# Shaping a nanobody against a Bacteroides caccae AAA-ATPase

The surface this nanobody covers is a patch of helices and adjoining loops, where hydrophobic and aromatic side chains lie among acidic ones. It belongs to a predicted AAA-ATPase from Bacteroides caccae, possibly a single domain of it. Nothing here was measured: all structures and effects on binding are computed.

Target sequence: MEKLEKDWVKYPVLHLDLNTEKYDIPESLENKLNGALVEWEKMYGAESSGKSLAMRFEGIIKRACRQEGQRVVILVEEYDKPMLQAIGDDALQKSFRNTLEAFYGALKS

Starting nanobody: QVQLVESGGGLVQAGGSLRLSCAASGRTSSIAIMGWFRQAPGKERDIVAAITWRRGDTYYADSVKGRFTISRDNAKNTVYLQMNSLKPEDTAVYYCNALNFYFSSARFEYSWGQGTQVTVSS

Folding the sequences together gives this model.
Amino acid sequence: MEKLEKDWVKYPVLHLDLNTEKYDIPESLENKLNGALVEWEKMYGAESSGKSLAMRFEGIIKRACRQEGQRVVILVEEYDKPMLQAIGDDALQKSFRNTLEAFYGALKS
Amino acid sequence: QVQLVESGGGLVQAGGSLRLSCAASGRTSSIAIMGWFRQAPGKERDIVAAITWRRGDTYYADSVKGRFTISRDNAKNTVYLQMNSLKPEDTAVYYCNALNFYFSSARFEYSWGQGTQVTVSS
Repeated sequence: MEKLEKDWVKYPVLHLDLNTEKYDIPESLENKLNGALVEWEKMYGAESSGKSLAMRFEGIIKRACRQEGQRVVILVEEYDKPMLQAIGDDALQKSFRNTLEAFYGALKS
Repeated sequence: QVQLVESGGGLVQAGGSLRLSCAASGRTSSIAIMGWFRQAPGKERDIVAAITWRRGDTYYADSVKGRFTISRDNAKNTVYLQMNSLKPEDTAVYYCNALNFYFSSARFEYSWGQGTQVTVSS
């Protein structure tokens, strides 16, 4: 065991990589976010139906913190990618802005 | 807040070249994307080109691909638009734009320059 064998502290990591999708309609962003939430809910549980994407994210973060007994690491790669892809379409960009602002707002709680 | 100042506009003959600059000041650490829009007389303001600040990913409108190049100098907080093979149809007021993101409030905000005139004569 000569490589990077080490003791380390395990962190719950919520990783969202927005680079892997084409964002050309409002549903494309919503589906990407929902897909991430579904995977995280498999690990940390889900709440009752009818919750917004942002409320689900907030709940996942809280449950992950409780389950691990420590802070959650949130990694969002290419957080601005949907806004770049929509830059020539004002209606789409406004839609993505609203969705992302609500979703990222969960990080403030 | 982010303030944007354009320069480099002017009159040029068709087939010529021109380089626009846009210097950003203020809360420049918030800049996610910078770009150029243009508005010709009687038309709506349209995207020309954009670049992501940290990674350098670019976007070009179809009408300018292969002729225009957007670039950035992060140390100078400046974005450039190199315009080659100019056509009379490129005549417009060119506006610098920044899309800002403030992590503490989770909000996007746009900043706009005052615009610089580009006139391409035949």

Residues are numbered sequentially along each chain, not by an antibody scheme. Every replacement is in the nanobody and is made on the best design so far, initially the starting sequence.

## 1. Leu99→Gly

Problem: Leu99 in CDR3 rests against target Met83. Should Leu99→Gly go into the affinity-maturation round?

Solution: No; it is predicted to undermine binding severely. No reliable bound arrangement emerges. Glycine removes a hydrophobic contact and adds flexibility, either of which could unsettle CDR3.

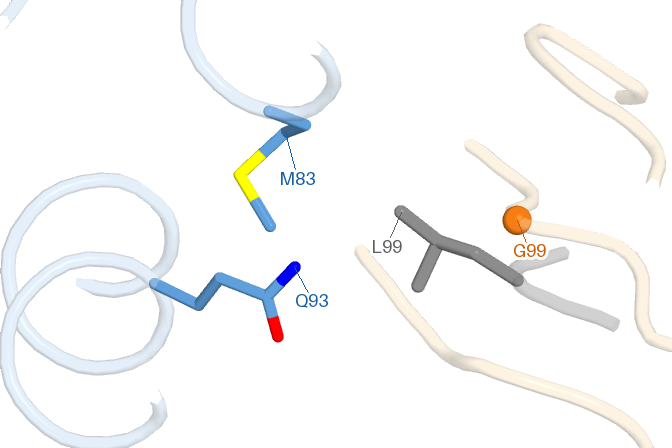
Leu99→Gly near target Met83 and Gln93, with the old side chain gray, the new one orange and target residues blue. Throughout, dashed lines are the polar contacts of just the one model drawn; the description keeps to bonds found in a majority of the models.

## 2. Tyr59→Trp

Problem: Tyr59 in CDR2 lies against target Ile87. Does Tyr59→Trp compromise binding?

Solution: Yes, heavily, according to the prediction. Tryptophan still meets Ile87, but framework Ile47 loses target Gly88. The larger ring may keep the nanobody from settling against this loop.

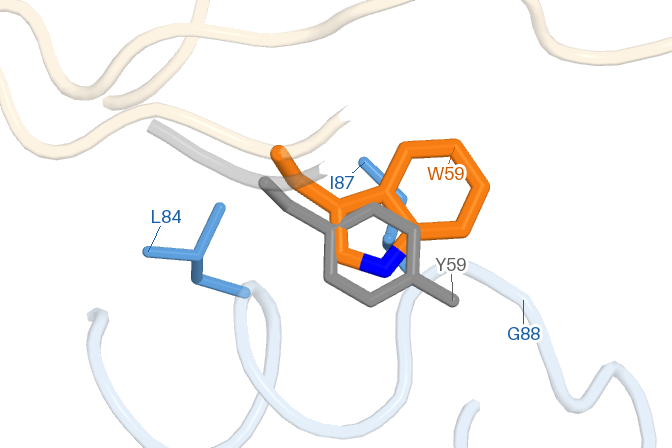
Tyr59→Trp beside target Leu84, Ile87 and Gly88.

## 3. Ile33→Tyr

Problem: Ile33 in CDR1 contacts target Met83 and Leu84. Does Ile33→Tyr leave binding unchanged?

Solution: No, predicted binding goes up, and this variant becomes the best design so far. Tyrosine gives up Met83, keeps Leu84, reaches target Ile87 and hydrogen-bonds to target Gln93. Nanobody Arg54 also gains a hydrogen bond to target Tyr79. A ring with a polar tip probably suits this hydrophobic patch with a polar rim.

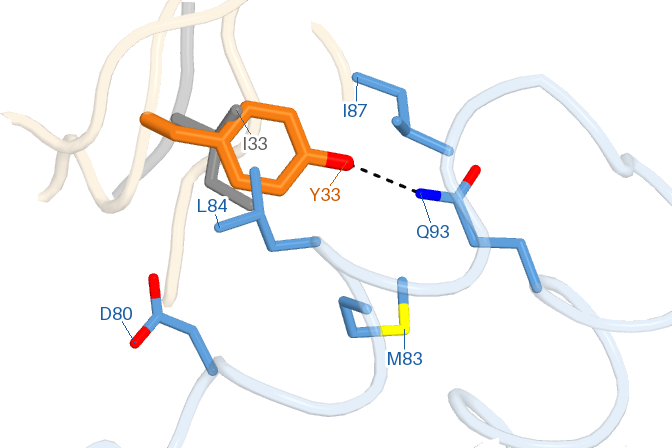
Ile33→Tyr among target Met83, Leu84, Ile87 and Gln93.

## 4. Tyr33→Gly

Problem: The new Tyr33 engages target Leu84, Ile87 and Gln93. Should Tyr33→Gly go into the maturation round?

Solution: No; modelled binding suffers greatly. Glycine only grazes Leu84. Losing both the ring and its hydrogen bond likely leaves a gap in the interface.

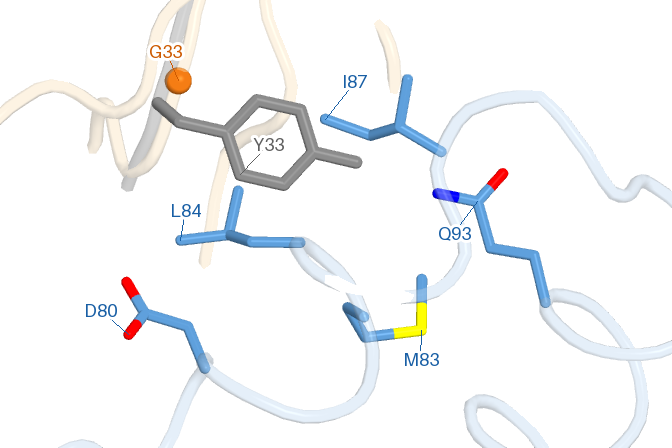
Tyr33→Gly facing target Leu84, Ile87 and Gln93.

## 5. Ala32→Leu

Problem: Ala32 in CDR1 touches target Asp80. Does Ala32→Leu compromise binding?

Solution: No, it is a predicted improvement, and Leu32 is carried forward with Tyr33. Leucine keeps Asp80 and extends to target Tyr79, while nanobody Arg54 trades its hydrogen bond to Tyr79 for a salt bridge with target Glu78. The larger nonpolar side chain plausibly fills space that alanine leaves empty.

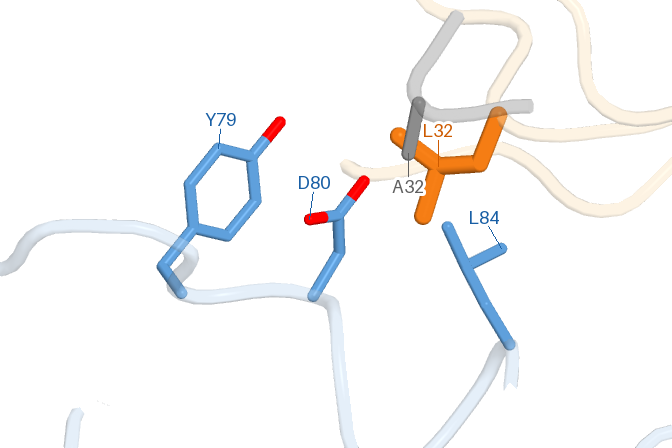
Ala32→Leu next to target Tyr79, Asp80 and Leu84.

## 6. Phe108→Arg

Problem: Phe108 in CDR3 nestles among target Met83, Arg97, Leu100 and Glu101, with backbone hydrogen bonds to Arg97 and Glu101. Does Phe108→Arg leave binding unchanged?

Solution: No, computed binding drops sharply, and the complex cannot be placed with confidence. Burying a charge against methionine and leucine is probably costly, even with a glutamate nearby.

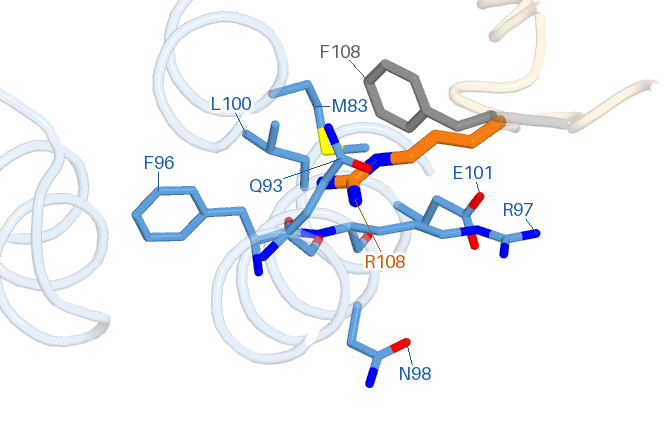
Phe108→Arg, overlaid on the earlier design's pose, among target Met83, Arg97, Leu100 and Glu101.

## 7. Leu32→Val

Problem: Leu32 sits against target Tyr79 and Asp80. Should Leu32→Val go into the maturation round?

Solution: Optional; predicted binding seems unaffected, and Leu32 stays. Valine keeps Asp80 and exchanges Tyr79 for target Leu84, while nanobody Phe108 loses its packing against target Glu101. One hydrophobic contact apparently substitutes for another, so reaching Tyr79 from here does not look essential.

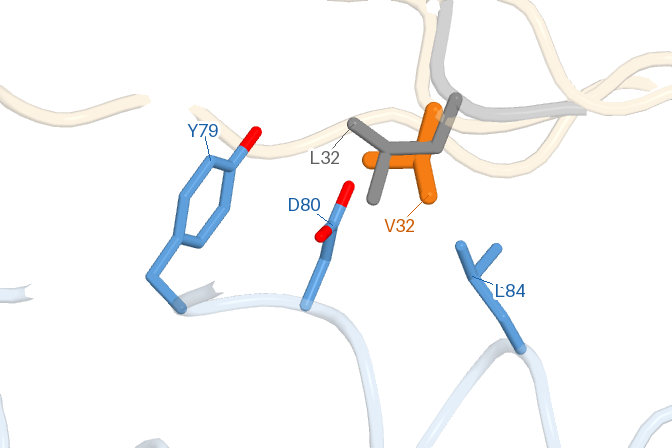
Leu32→Val near target Tyr79, Asp80 and Leu84.

## 8. Phe108→Trp

Problem: Phe108 occupies the site formed by target Met83, Arg97, Leu100 and Glu101. Does Phe108→Trp compromise binding?

Solution: Yes, the predicted loss is large. Tryptophan keeps those neighbours and adds target Tyr79 and Asp80, and nanobody Tyr110 gains packing against target Gln93. However, the backbone hydrogen bond to Arg97 disappears, and nanobody Arg107 stops packing against Glu101. The bulkier ring may displace the loop: touching more residues need not mean fitting better.

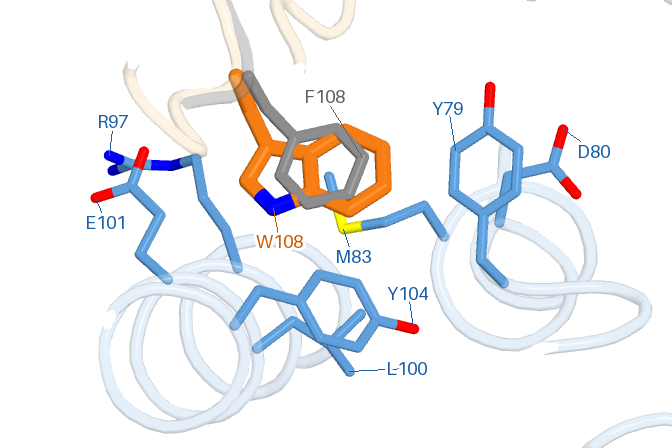
Phe108→Trp surrounded by target Tyr79, Asp80, Met83, Arg97, Leu100 and Glu101.

## 9. Phe103→Leu

Problem: Phe103 in CDR3 leans on target Tyr79. Does Phe103→Leu leave binding unchanged?

Solution: Yes, essentially unchanged in the model, so Phe103 remains. Leucine makes no lasting contact with the target, suggesting that the original ring contact contributes little.

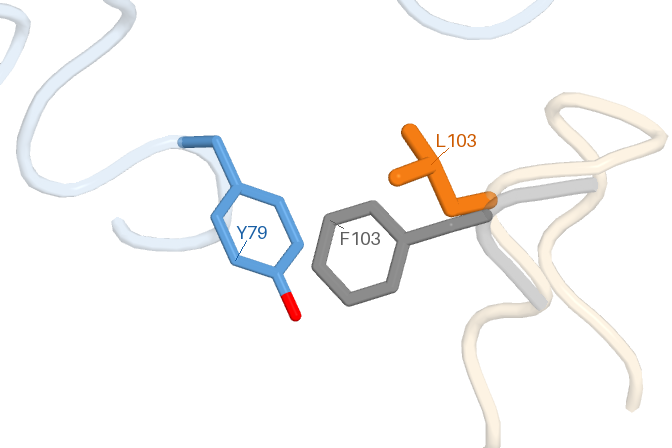
Phe103→Leu beside target Tyr79.

## 10. Arg107→Lys

Problem: Arg107 in CDR3 lies along target Glu101 and forms a salt bridge with it, close to the like-charged target Arg97. Should Arg107→Lys go into the maturation round?

Solution: Optional; expected binding is about the same, and Arg107 is kept. Lysine preserves the packing and salt bridge without the close approach to Arg97. Either positive side chain seems to serve.

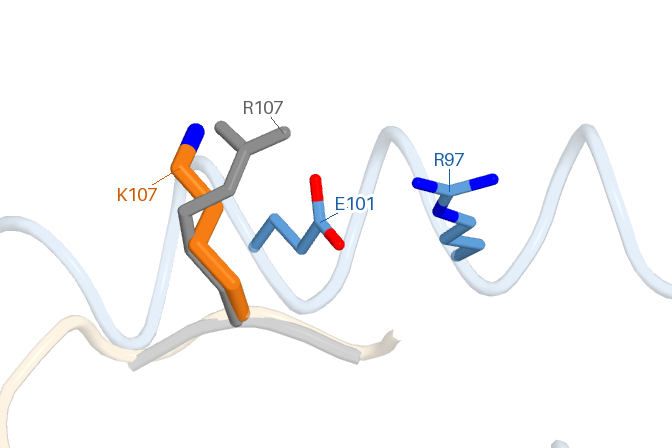
Arg107→Lys near target Arg97 and Glu101.

## 11. Leu32→Lys

Problem: Leu32 contacts target Tyr79 and the acidic Asp80. Does Leu32→Lys compromise binding?

Solution: Yes, it is predicted to weaken it. Lysine retains both contacts and hydrogen-bonds to Tyr79, but forms no salt bridge with Asp80. That hydrogen bond may not repay the cost of pulling a charge out of water.

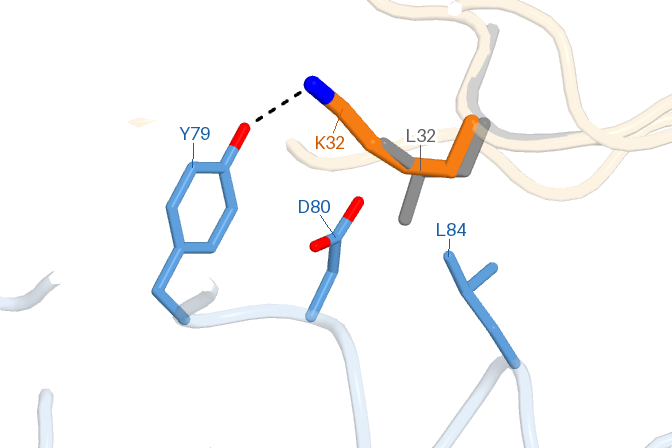
Leu32→Lys alongside target Tyr79, Asp80 and Leu84.

## 12. Arg55→Leu

Problem: Arg55 in CDR2 forms a salt bridge with target Glu78 in the starting design, but now only brushes it. Does Arg55→Leu leave binding unchanged?

Solution: Yes, computed binding holds level, and Arg55 stays. Leucine has no persistent target contact, so this position is probably peripheral by now.

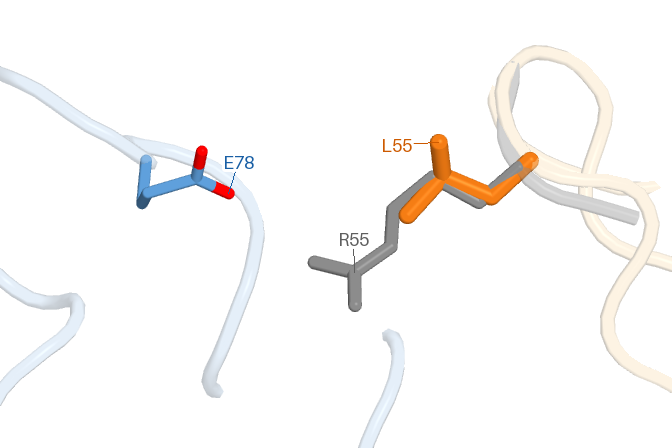
Arg55→Leu near target Glu78.

## 13. Phe101→Met

Problem: Nanobody Phe101 in CDR3 contacts target Tyr79 and Tyr104. Should Phe101→Met go into the maturation round?

Solution: No; it seems to undermine predicted binding. Methionine touches the same tyrosines, so the contacts alone do not explain the decline. A rigid, flat ring may fit against them better than a flexible chain does.

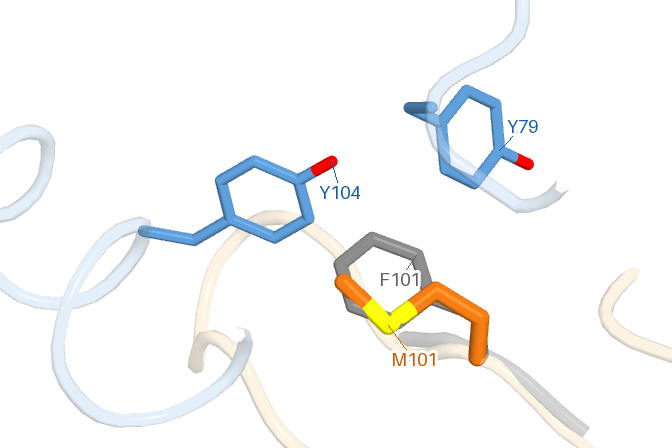
Phe101→Met with target Tyr79 and Tyr104.

## 14. Phe108→Gln

Problem: The Phe108 ring sits against target Met83, Arg97, Leu100 and Glu101. Does Phe108→Gln compromise binding?

Solution: Yes, the model predicts a severe loss and finds no dependable docking position. Glutamine is uncharged but polar. Together with arginine and tryptophan, it suggests that this site needs both hydrophobicity and a particular size.

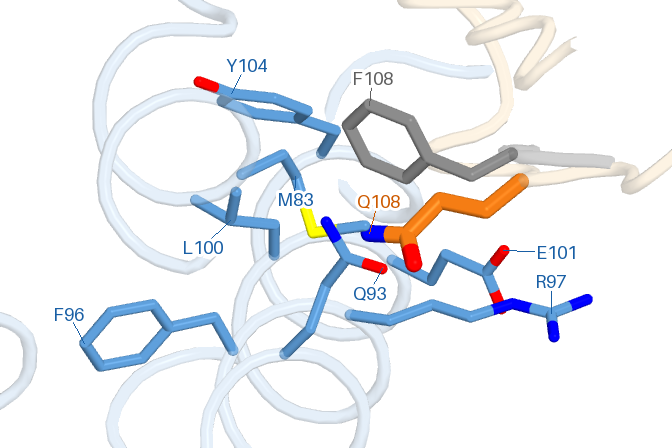
Phe108→Gln, overlaid on the earlier design's pose, near target Met83, Arg97, Leu100 and Glu101.

## 15. Arg55→Ser

Problem: Arg55 makes only glancing contact with target Glu78. Does Arg55→Ser leave binding unchanged?

Solution: Yes, predicted binding is comparable, and Arg55 is retained. Serine holds no stable contact, and nanobody Arg54 loses its salt bridge to Glu78. That bridge therefore looks dispensable, and is unlikely to explain the earlier gain from Leu32.

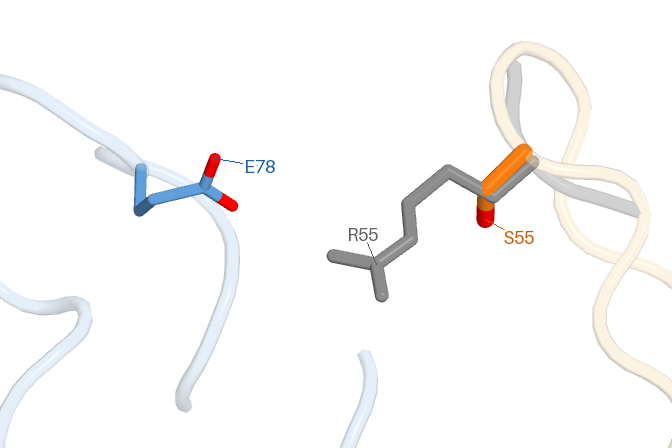
Arg55→Ser beside target Glu78.

## 16. Tyr33→Leu

Problem: Tyr33 covers target Leu84 and Ile87 and hydrogen-bonds to target Gln93. Should Tyr33→Leu go into the maturation round?

Solution: No; computed binding falls steeply. Leucine contacts target Met83 and Leu84, as the original isoleucine does, and misses Ile87 and Gln93. The interface also shifts: nanobody Phe37 and Ile47 meet Ile87, and nanobody Thr52 meets target Asp80. Nanobody Arg54, Tyr59 and Phe101 lose target Glu78, Gly88 and Tyr79, respectively. Hydrophobicity alone apparently cannot replace tyrosine's reach and hydroxyl.

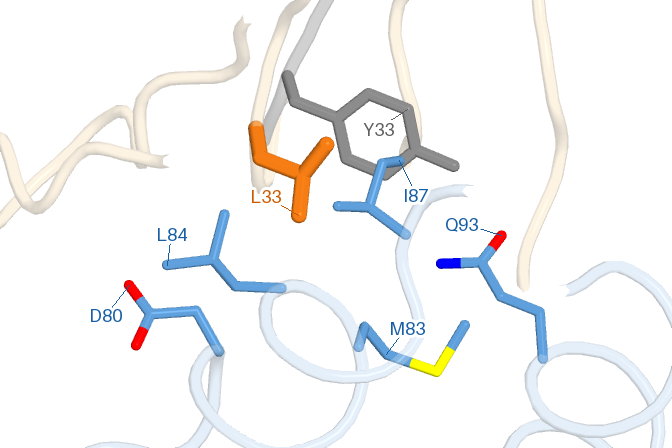
Tyr33→Leu among target Met83, Leu84, Ile87 and Gln93.

## 17. Tyr110→Gln

Problem: Tyr110 in CDR3 hydrogen-bonds to target Gln93. Does Tyr110→Gln compromise binding?

Solution: Yes, binding is expected to weaken. Glutamine keeps the hydrogen bond, and although nanobody Arg54 loses its bridge to target Glu78, that loss is tolerated with Ser55. The contacts leave the result unexplained; the ring may help support CDR3.

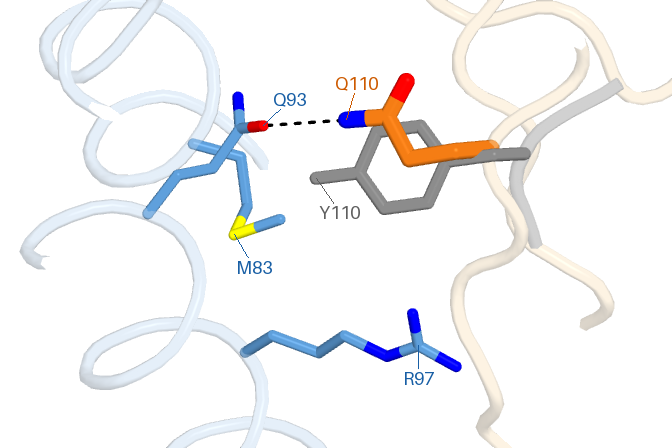
Tyr110→Gln near target Met83, Gln93 and Arg97.

## 18. Phe103→Met

Problem: Phe103 touches target Tyr79. Does Phe103→Met leave binding unchanged?

Solution: Yes, the prediction is much the same, and Phe103 stays. Like leucine, methionine makes no sustained contact, which again points to a minor role for this position.

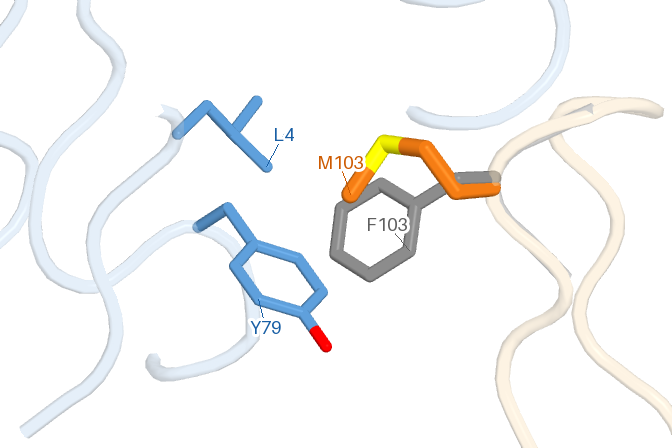
Phe103→Met with target Leu4 and Tyr79.

## 19. Arg107→Phe

Problem: Arg107 pairs with target Glu101 while lying near target Arg97. Should Arg107→Phe go into the maturation round?

Solution: No; modelled binding declines. Phenylalanine scarcely reaches Glu101 and cannot form the salt bridge, and new packing between nanobody Tyr110 and target Gln93 does not compensate. Since lysine is tolerated, the positive charge is probably what matters.

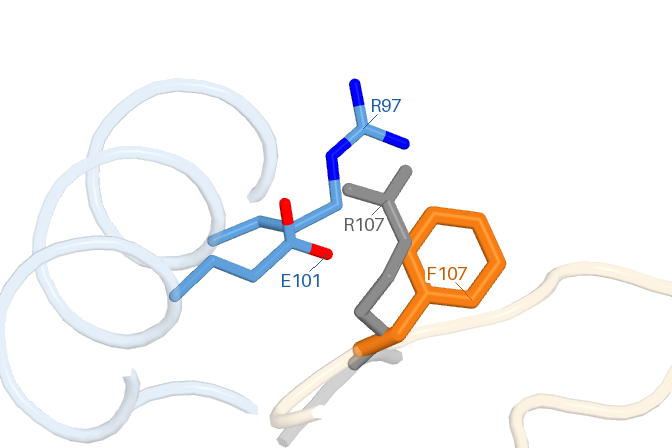
Arg107→Phe facing target Arg97 and Glu101.

## What this target wants from a binder

The best design overall carries Ala32→Leu/Ile33→Tyr. It is predicted to bind better than the starting nanobody, with a confidently modelled interface.

Final nanobody: QVQLVESGGGLVQAGGSLRLSCAASGRTSSILYMGWFRQAPGKERDIVAAITWRRGDTYYADSVKGRFTISRDNAKNTVYLQMNSLKPEDTAVYYCNALNFYFSSARFEYSWGQGTQVTVSS

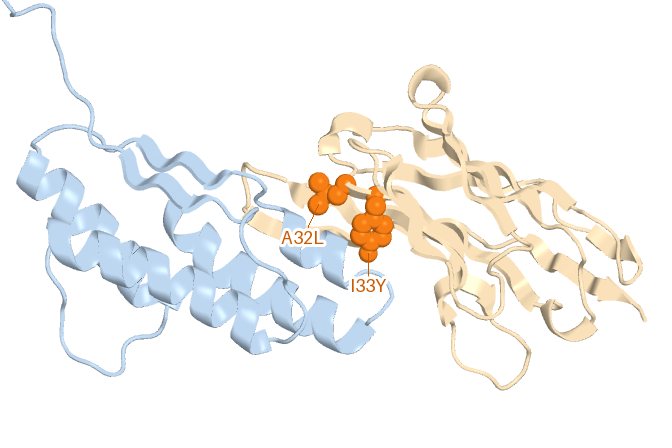
The whole final complex, with the target pale blue, the nanobody pale orange and the side chains that differ from the start as orange spheres.

The predictions favor an interface carried by CDR1 and CDR3. In CDR1, tyrosine at 33 spans target Leu84 and Ile87 and bonds to Gln93, while position 32 prefers a medium nonpolar side chain, leucine or valine. In CDR3, they favor Phe108 in the site lined by target Met83 and Leu100, Leu99 against Met83, and nanobody Phe101 against target Tyr79 and Tyr104. They also favor arginine or lysine at 107, opposite target Glu101, and tyrosine at 110 and at 59 in CDR2. Nanobody positions 55 and 103 tolerate the alternatives tried.

The predictions argue against glycine at 33 or 99, a plain aliphatic side chain at 33, tryptophan at 59 or 108, lysine at 32, polar or charged side chains at 108, and removing the charge at 107.